Side-chain changes in a nanobody against a Helotiales ABM domain protein

The surface covered by this nanobody was a largely hydrophobic patch on an ABM domain-containing protein from Helotiales. It ran from a helical region, across a loop, to a β-strand, with charged side chains scattered among the nonpolar ones. Every structure and binding effect described here was computed, not measured.

Target sequence: MRLRRFALWWCIHLIAIIFPKEGKADRVAELLDEISTHIKATEPGTLKYEIKKEVNKKTGAVEIIMFESYKDRTAIAAHGSSEEFKAFGKKLKDEDLIAKPMELKFLKHVGGFSSRL

Starting nanobody (VHH) sequence: QVQLVESGGGLVQAGGSLRLSCAASGFTFFNLAIAWFRRAPGKEREFVAAIDLFSDTTFYTDSVKGRFTISRDHAKNTVSLQMNSLRPEDTAVYYCATKDYFRNTDYWGQGTRVTVSA

Modelled complex:
Amino acid sequence: MRLRRFALWWCIHLIAIIFPKEGKADRVAELLDEISTHIKATEPGTLKYEIKKEVNKKTGAVEIIMFESYKDRTAIAAHGSSEEFKAFGKKLKDEDLIAKPMELKFLKHVGGFSSRL
Amino acid sequence: QVQLVESGGGLVQAGGSLRLSCAASGFTFFNLAIAWFRRAPGKEREFVAAIDLFSDTTFYTDSVKGRFTISRDHAKNTVSLQMNSLRPEDTAVYYCATKDYFRNTDYWGQGTRVTVSA
């Protein structure tokens, strides 16, 4: 997929903060990584879907932070209603993986560069 | 527009039960949970229980664990709070609430009064 400079100004950017129960962060990350492969193959409107885990936390459960970008609101709706994402939600409950509901922050691109990688 | 309407409050004796309902409408993908809060006279609003609308996982403050149950009826688009073994300290106005993360705005119902007499 090609990311254009104009797309950064018009895309919808967000972070999702996920709160796994203590000792469950790796399991949550594993489940997200499994669905990310499917998202890359089937959701062309999901332009970025990165899974990062807190490091060096001294106390409390480790948080997972998702960095996501979508072409438009239709792409967000397609992701949120996908069967794979719904199955992830079911596993969160069945395996008792989260300490509280996730939080989102919607973001505007204001400058900088995205990657040299 | 998000709208939340609570019902089911009333007067009950200690040890009794009440079931509160929250009728929810106008939700989008960006409303991720419905929570119950309560405000006792002279006190700040405090968290009681929440249900994650994505996973249906439930969460409770310690003082209500084992006594209160939050549940969701997908057909009726309602969230309920079953309150058992009520105590005088549960006396409060109970509110349901959600956050719209896209608008970064909290939405609250008008509240329903629960009075637990000794």

Residues are numbered sequentially along each chain, not by an antibody scheme. In the starting model, the binder's CDR1 lay against target I76, A77 and parts of the stretch from P101 to F106. CDR2 covered the target's helical F85, F88, G89 and L92 and its loop from I98 to M102, while CDR3 met the strand at E103, L104 and F106. This design served as the first running best, and each round made one mutation in the running best of the time.

In round 1, introducing L32Y into the binder's CDR1 was a large setback for predicted binding. Leucine had rested against target M102 and L104, a good match of nonpolar side chains. The tyrosine variant could not be placed reliably on the target, so its contacts were unknown. A longer, rigid ring with a polar tip may have been too much for that space.

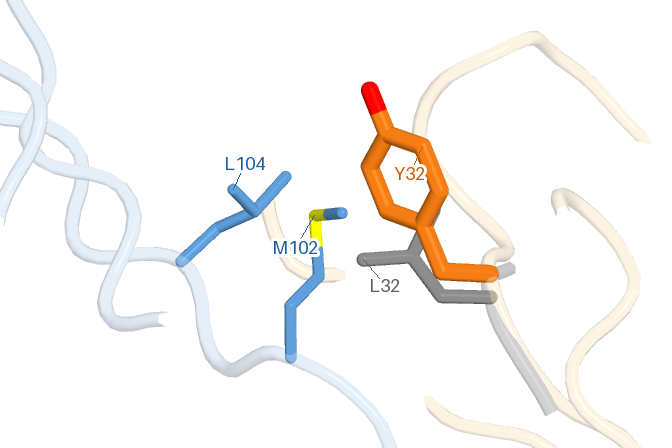
L32Y beside target M102 and L104, with the old side chain in gray, the new one in orange and target residues in blue. Dashes in these pictures mark polar contacts in a single prediction; the text goes by what most predictions agree on, which may be fewer bonds.

The verdict on A33L in round 2 was a large predicted setback. The methyl group of this CDR1 alanine had sat against P101 in the target's loop, and no dependable complex emerged with leucine. Proline has little freedom to move aside, so the added bulk probably held the surfaces apart. A small interface residue does not always mark a gap to be filled.

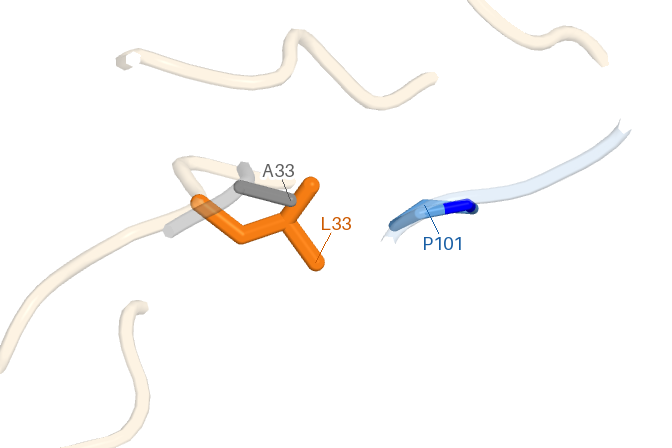
A33L next to target P101.

As for L32F in round 3, the variant was predicted to bind far more loosely than the running best. The model gave no trustworthy arrangement to replace leucine's packing on target M102 and L104. Phenylalanine lacks the hydroxyl of tyrosine yet also fared badly, which suggested that the size or flat shape of the ring was the shared problem.

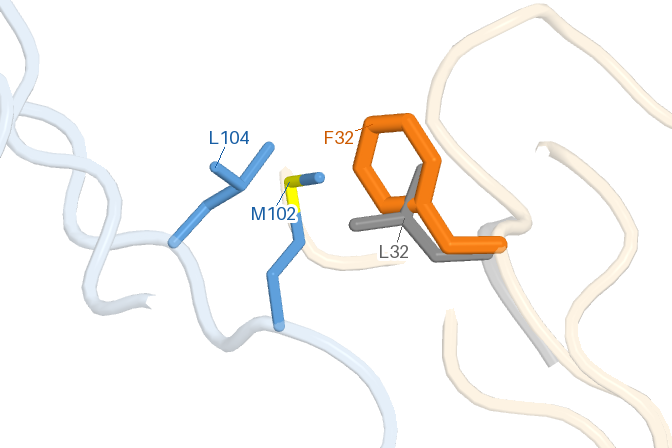
L32F with target M102 and L104.

Once Y101R was made in CDR3 in round 4, the modelled interaction was severely undermined. The binder's tyrosine had lain along target E103 and L104. Arginine might in principle pair with that glutamate, but the variant's position was too uncertain to show any such pairing. A nearby opposite charge was apparently no substitute for the ring's packing.

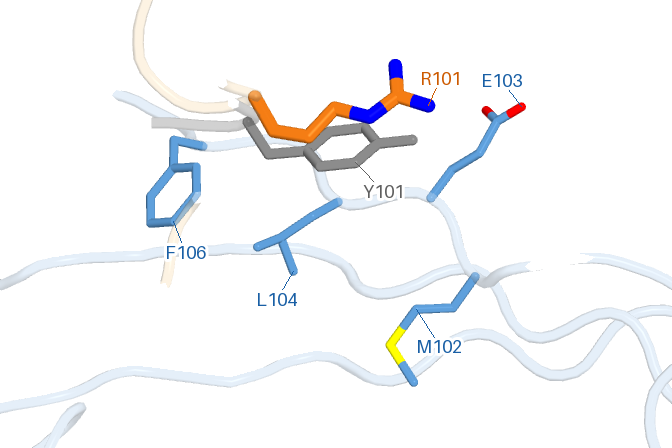
Y101R near target M102, E103, L104 and F106.

Introduced into CDR2 in round 5, D56I was a major setback for computed binding. The aspartate had only grazed target K93, and the isoleucine variant had no well-defined placement. So light a contact did not explain the size of the loss. The aspartate may have supported the CDR2 turn or offered a longer-range attraction to the lysine.

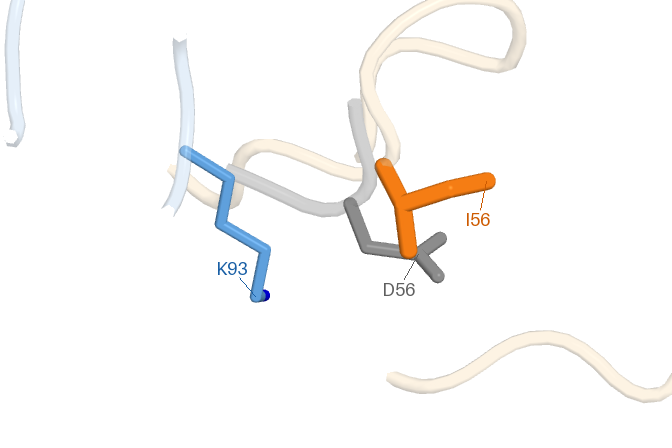
D56I beside target K93.

Round 6, Y101L, amounted to a large setback in the prediction. Leucine could not be shown to take over tyrosine's contacts with target E103 and L104, because the complex was no longer modelled with confidence. Hydrophobic character alone seemed insufficient against this part of the strand.

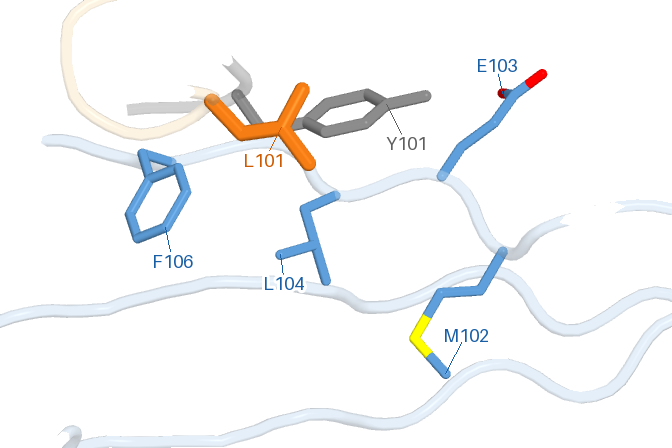
Y101L with target M102, E103, L104 and F106.

With Y101I in round 7, the binder was expected to hold the target much more loosely. Tyrosine's packing on target E103 and L104 again gave way to an unreliable model. Isoleucine branches closer to the backbone than leucine, but neither shape appeared to reproduce the reach and flat face of the ring.

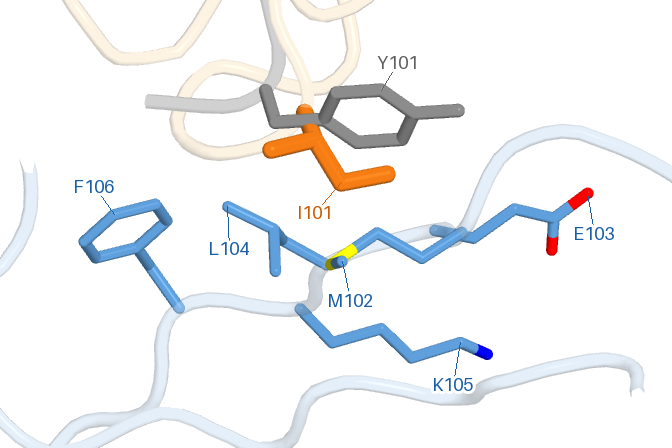
Y101I, laid onto the earlier design's pose, with target M102, E103, L104, K105 and F106.

When T57W was made in round 8, the predicted interaction was greatly weakened. This CDR2 threonine had touched I98 in the target's loop, whereas the tryptophan variant found no convincing fit. The broad, rigid indole was probably unable to follow the contour there, even beside a hydrophobic partner.

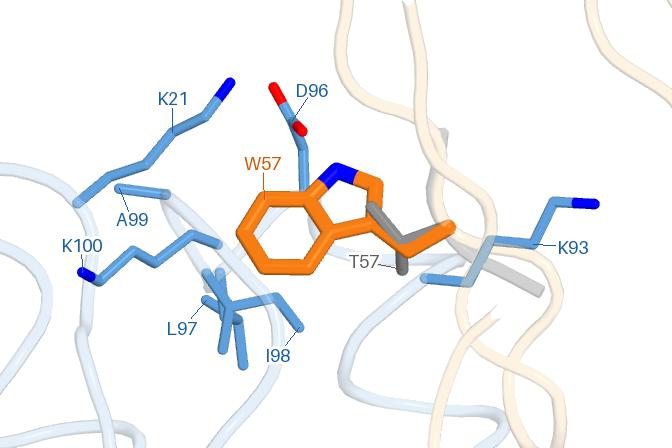
T57W, laid onto the earlier design's pose, with target K21, K93 and the loop from D96 to K100.

In round 9, bringing F30I into CDR1 set predicted binding far back. Phenylalanine had bridged target I76 on a helix and F106 on the strand, and the variant's contacts could not be established. Isoleucine was plausibly too short to span those elements, and it gave up the pairing of aromatic rings. The starting design was still the running best.

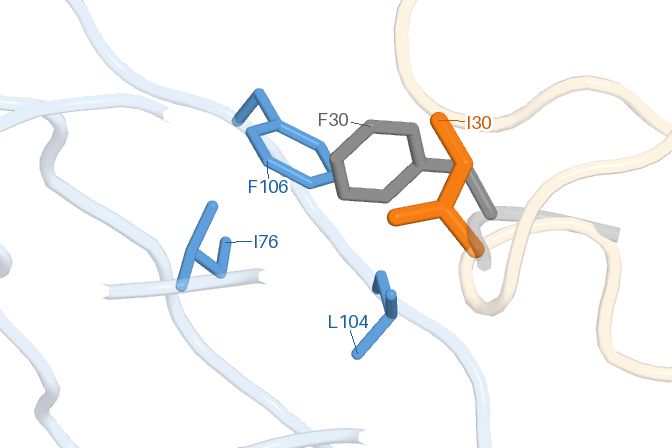
F30I among target I76, L104 and F106.

The result for F29L in round 10 was a predicted improvement. Phenylalanine at this CDR1 position had leaned on the target's helical A77, and leucine did the same, so the contacts did not account for the gain. A smaller nonpolar side chain may simply have settled more easily against the helix. F29L was carried forward in the new running best.

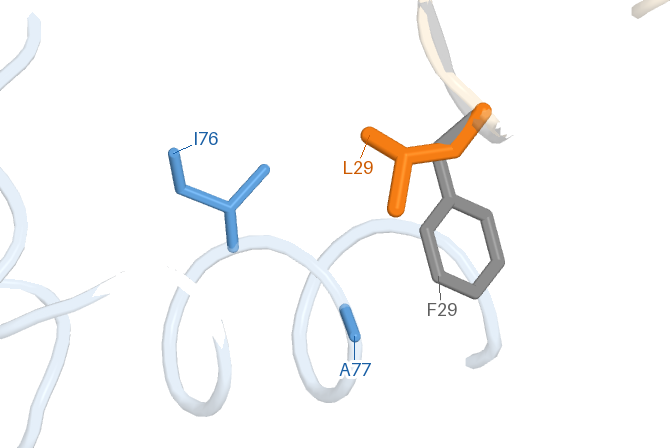
F29L beside target I76 and A77.

In the case of F54E, in round 11, modelled binding was far looser. The CDR2 phenylalanine had nestled among target F85, F88, G89, L92 and M102, where glycine's lack of a side chain left room for a ring. The glutamate variant yielded no credible complex. Burying a charge in this nonpolar pocket would likely cost its hydration with little in return, and the binder kept F54.

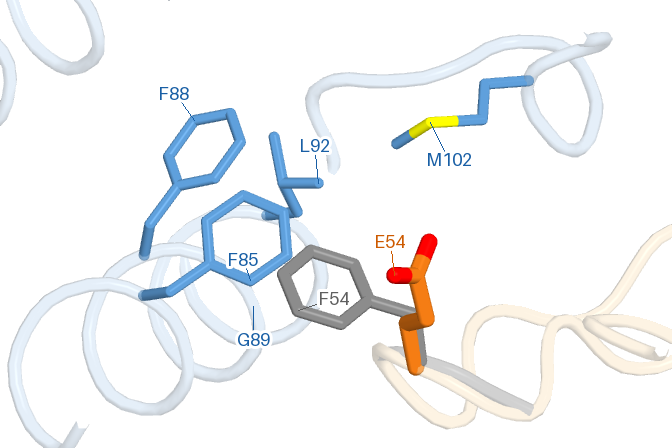
F54E, laid onto the earlier design's pose, with target F85, F88, G89, L92 and M102.

Once F102W was made in CDR3 in round 12, the computed interaction was strengthened. Tryptophan kept phenylalanine's contact with target F106 and also reached I12, another strand residue. Elsewhere, binder F30 gained a contact with target R73. The larger ring system seemed to cover more hydrophobic surface while preserving the aromatic pairing. F102W joined F29L in the running best.

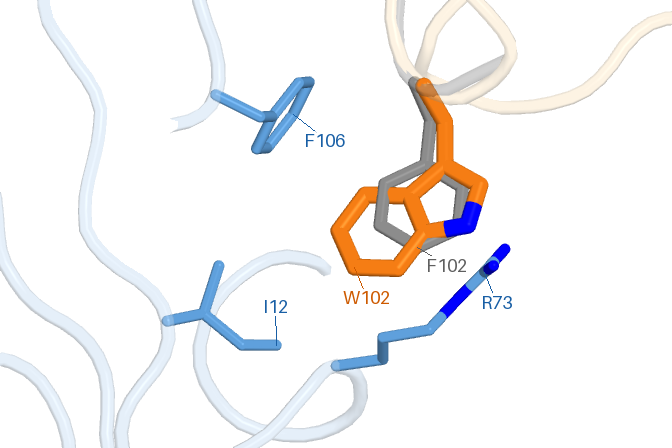
F102W with target I12, R73 and F106.

Introduced into that binder in round 13, Y101D was a severe setback for predicted binding. Where tyrosine had packed against target E103 and L104, aspartate left the binder's placement in doubt. Its short side chain probably lost the packing while bringing a negative charge near target E103. The mutation was dropped.

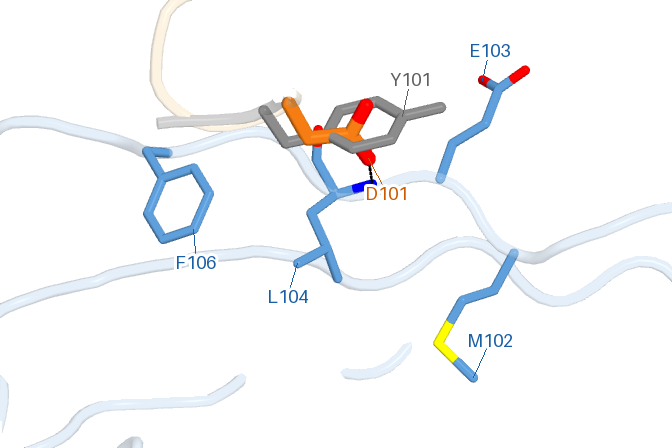
Y101D near target M102, E103, L104 and F106.

Round 14, S55T in CDR2, came out as a predicted setback. Threonine touched target G89 and L92, just as serine did in the running best, but contacts disappeared elsewhere. Binder F54 lost target L92, binder T57 lost target I98, and binder L29 lost a contact it had by then made with target I76. The extra methyl group may have nudged the binder away from the helix, so serine stayed.

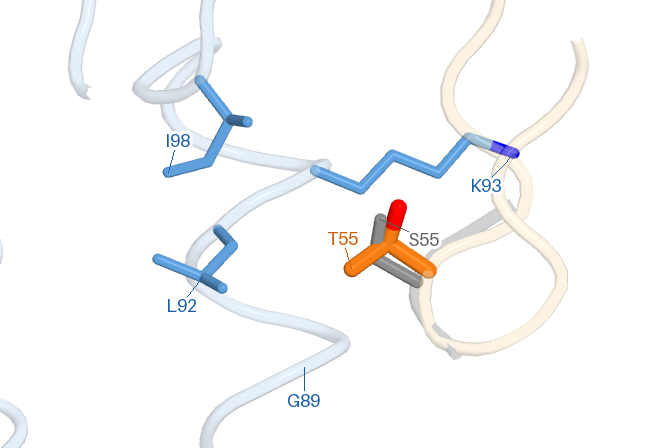
S55T with target G89, L92, K93 and I98.

As for T57M in round 15, the variant was predicted to bind more tightly. Threonine had reached only target I98, while methionine kept that contact and extended to L92, K93 and D96. Binder W102 also picked up target R73, although binder L29 lost target I76. A slender, flexible chain could presumably follow the junction of helix and loop in a way that tryptophan could not. T57M was added to the running best.

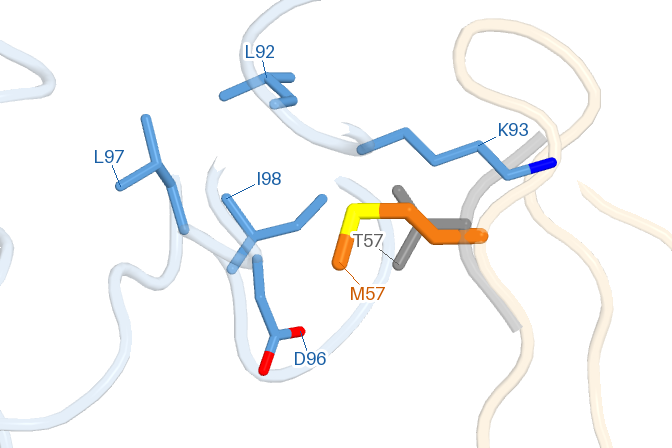
T57M among target L92, K93, D96, L97 and I98.

After Y101E was made in round 16, the modelled interaction was weakened. Glutamate still packed against target L104 and formed a hydrogen bond to its backbone, but the contact with target E103 was gone, as was that between binder W102 and target R73. Its greater reach may explain why the loss was milder than with aspartate, although this binder also carried T57M. The hydrogen bond apparently did not repay the loss of the ring, and tyrosine was retained.

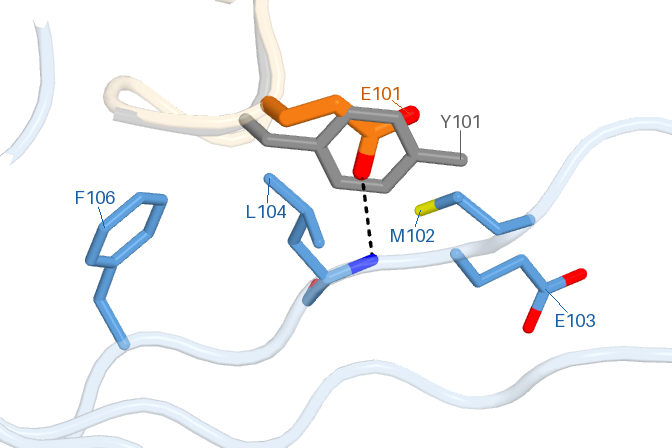
Y101E beside target M102, E103, L104 and F106.

The best design overall combined F29L, F102W and T57M, and it ranked far above the starting nanobody in predicted binding.

Its sequence: QVQLVESGGGLVQAGGSLRLSCAASGFTLFNLAIAWFRRAPGKEREFVAAIDLFSDMTFYTDSVKGRFTISRDHAKNTVSLQMNSLRPEDTAVYYCATKDYWRNTDYWGQGTRVTVSA

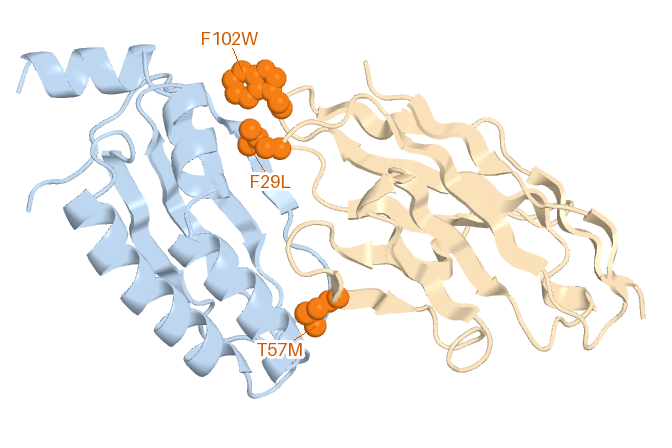
The whole final complex, with the target in pale blue, the binder in pale orange and the side chains changed by F29L, T57M and F102W as orange spheres.

Against this target, the predictions favored an interface built on aromatic side chains. Binder F54 filled the nonpolar pocket around target F85, F88 and L92, binder F30 bridged target I76 and F106, and binder Y101 lay along target E103 and L104. At binder position 102, tryptophan was preferred to phenylalanine and covered target I12, R73 and F106. Binder F59 and D52 also met the target's loop, but neither was varied.

Around those rings, the predictions favored a close match of size and shape in the binder: leucine at 29 and 32, flexible methionine at 57, small alanine and serine at 33 and 55, and aspartate kept at 56. They disfavored rings at 32, extra bulk at 33 or 55, tryptophan at 57, isoleucine at 30 or 56, a negative charge at 54, and every aliphatic or charged replacement tried for Y101.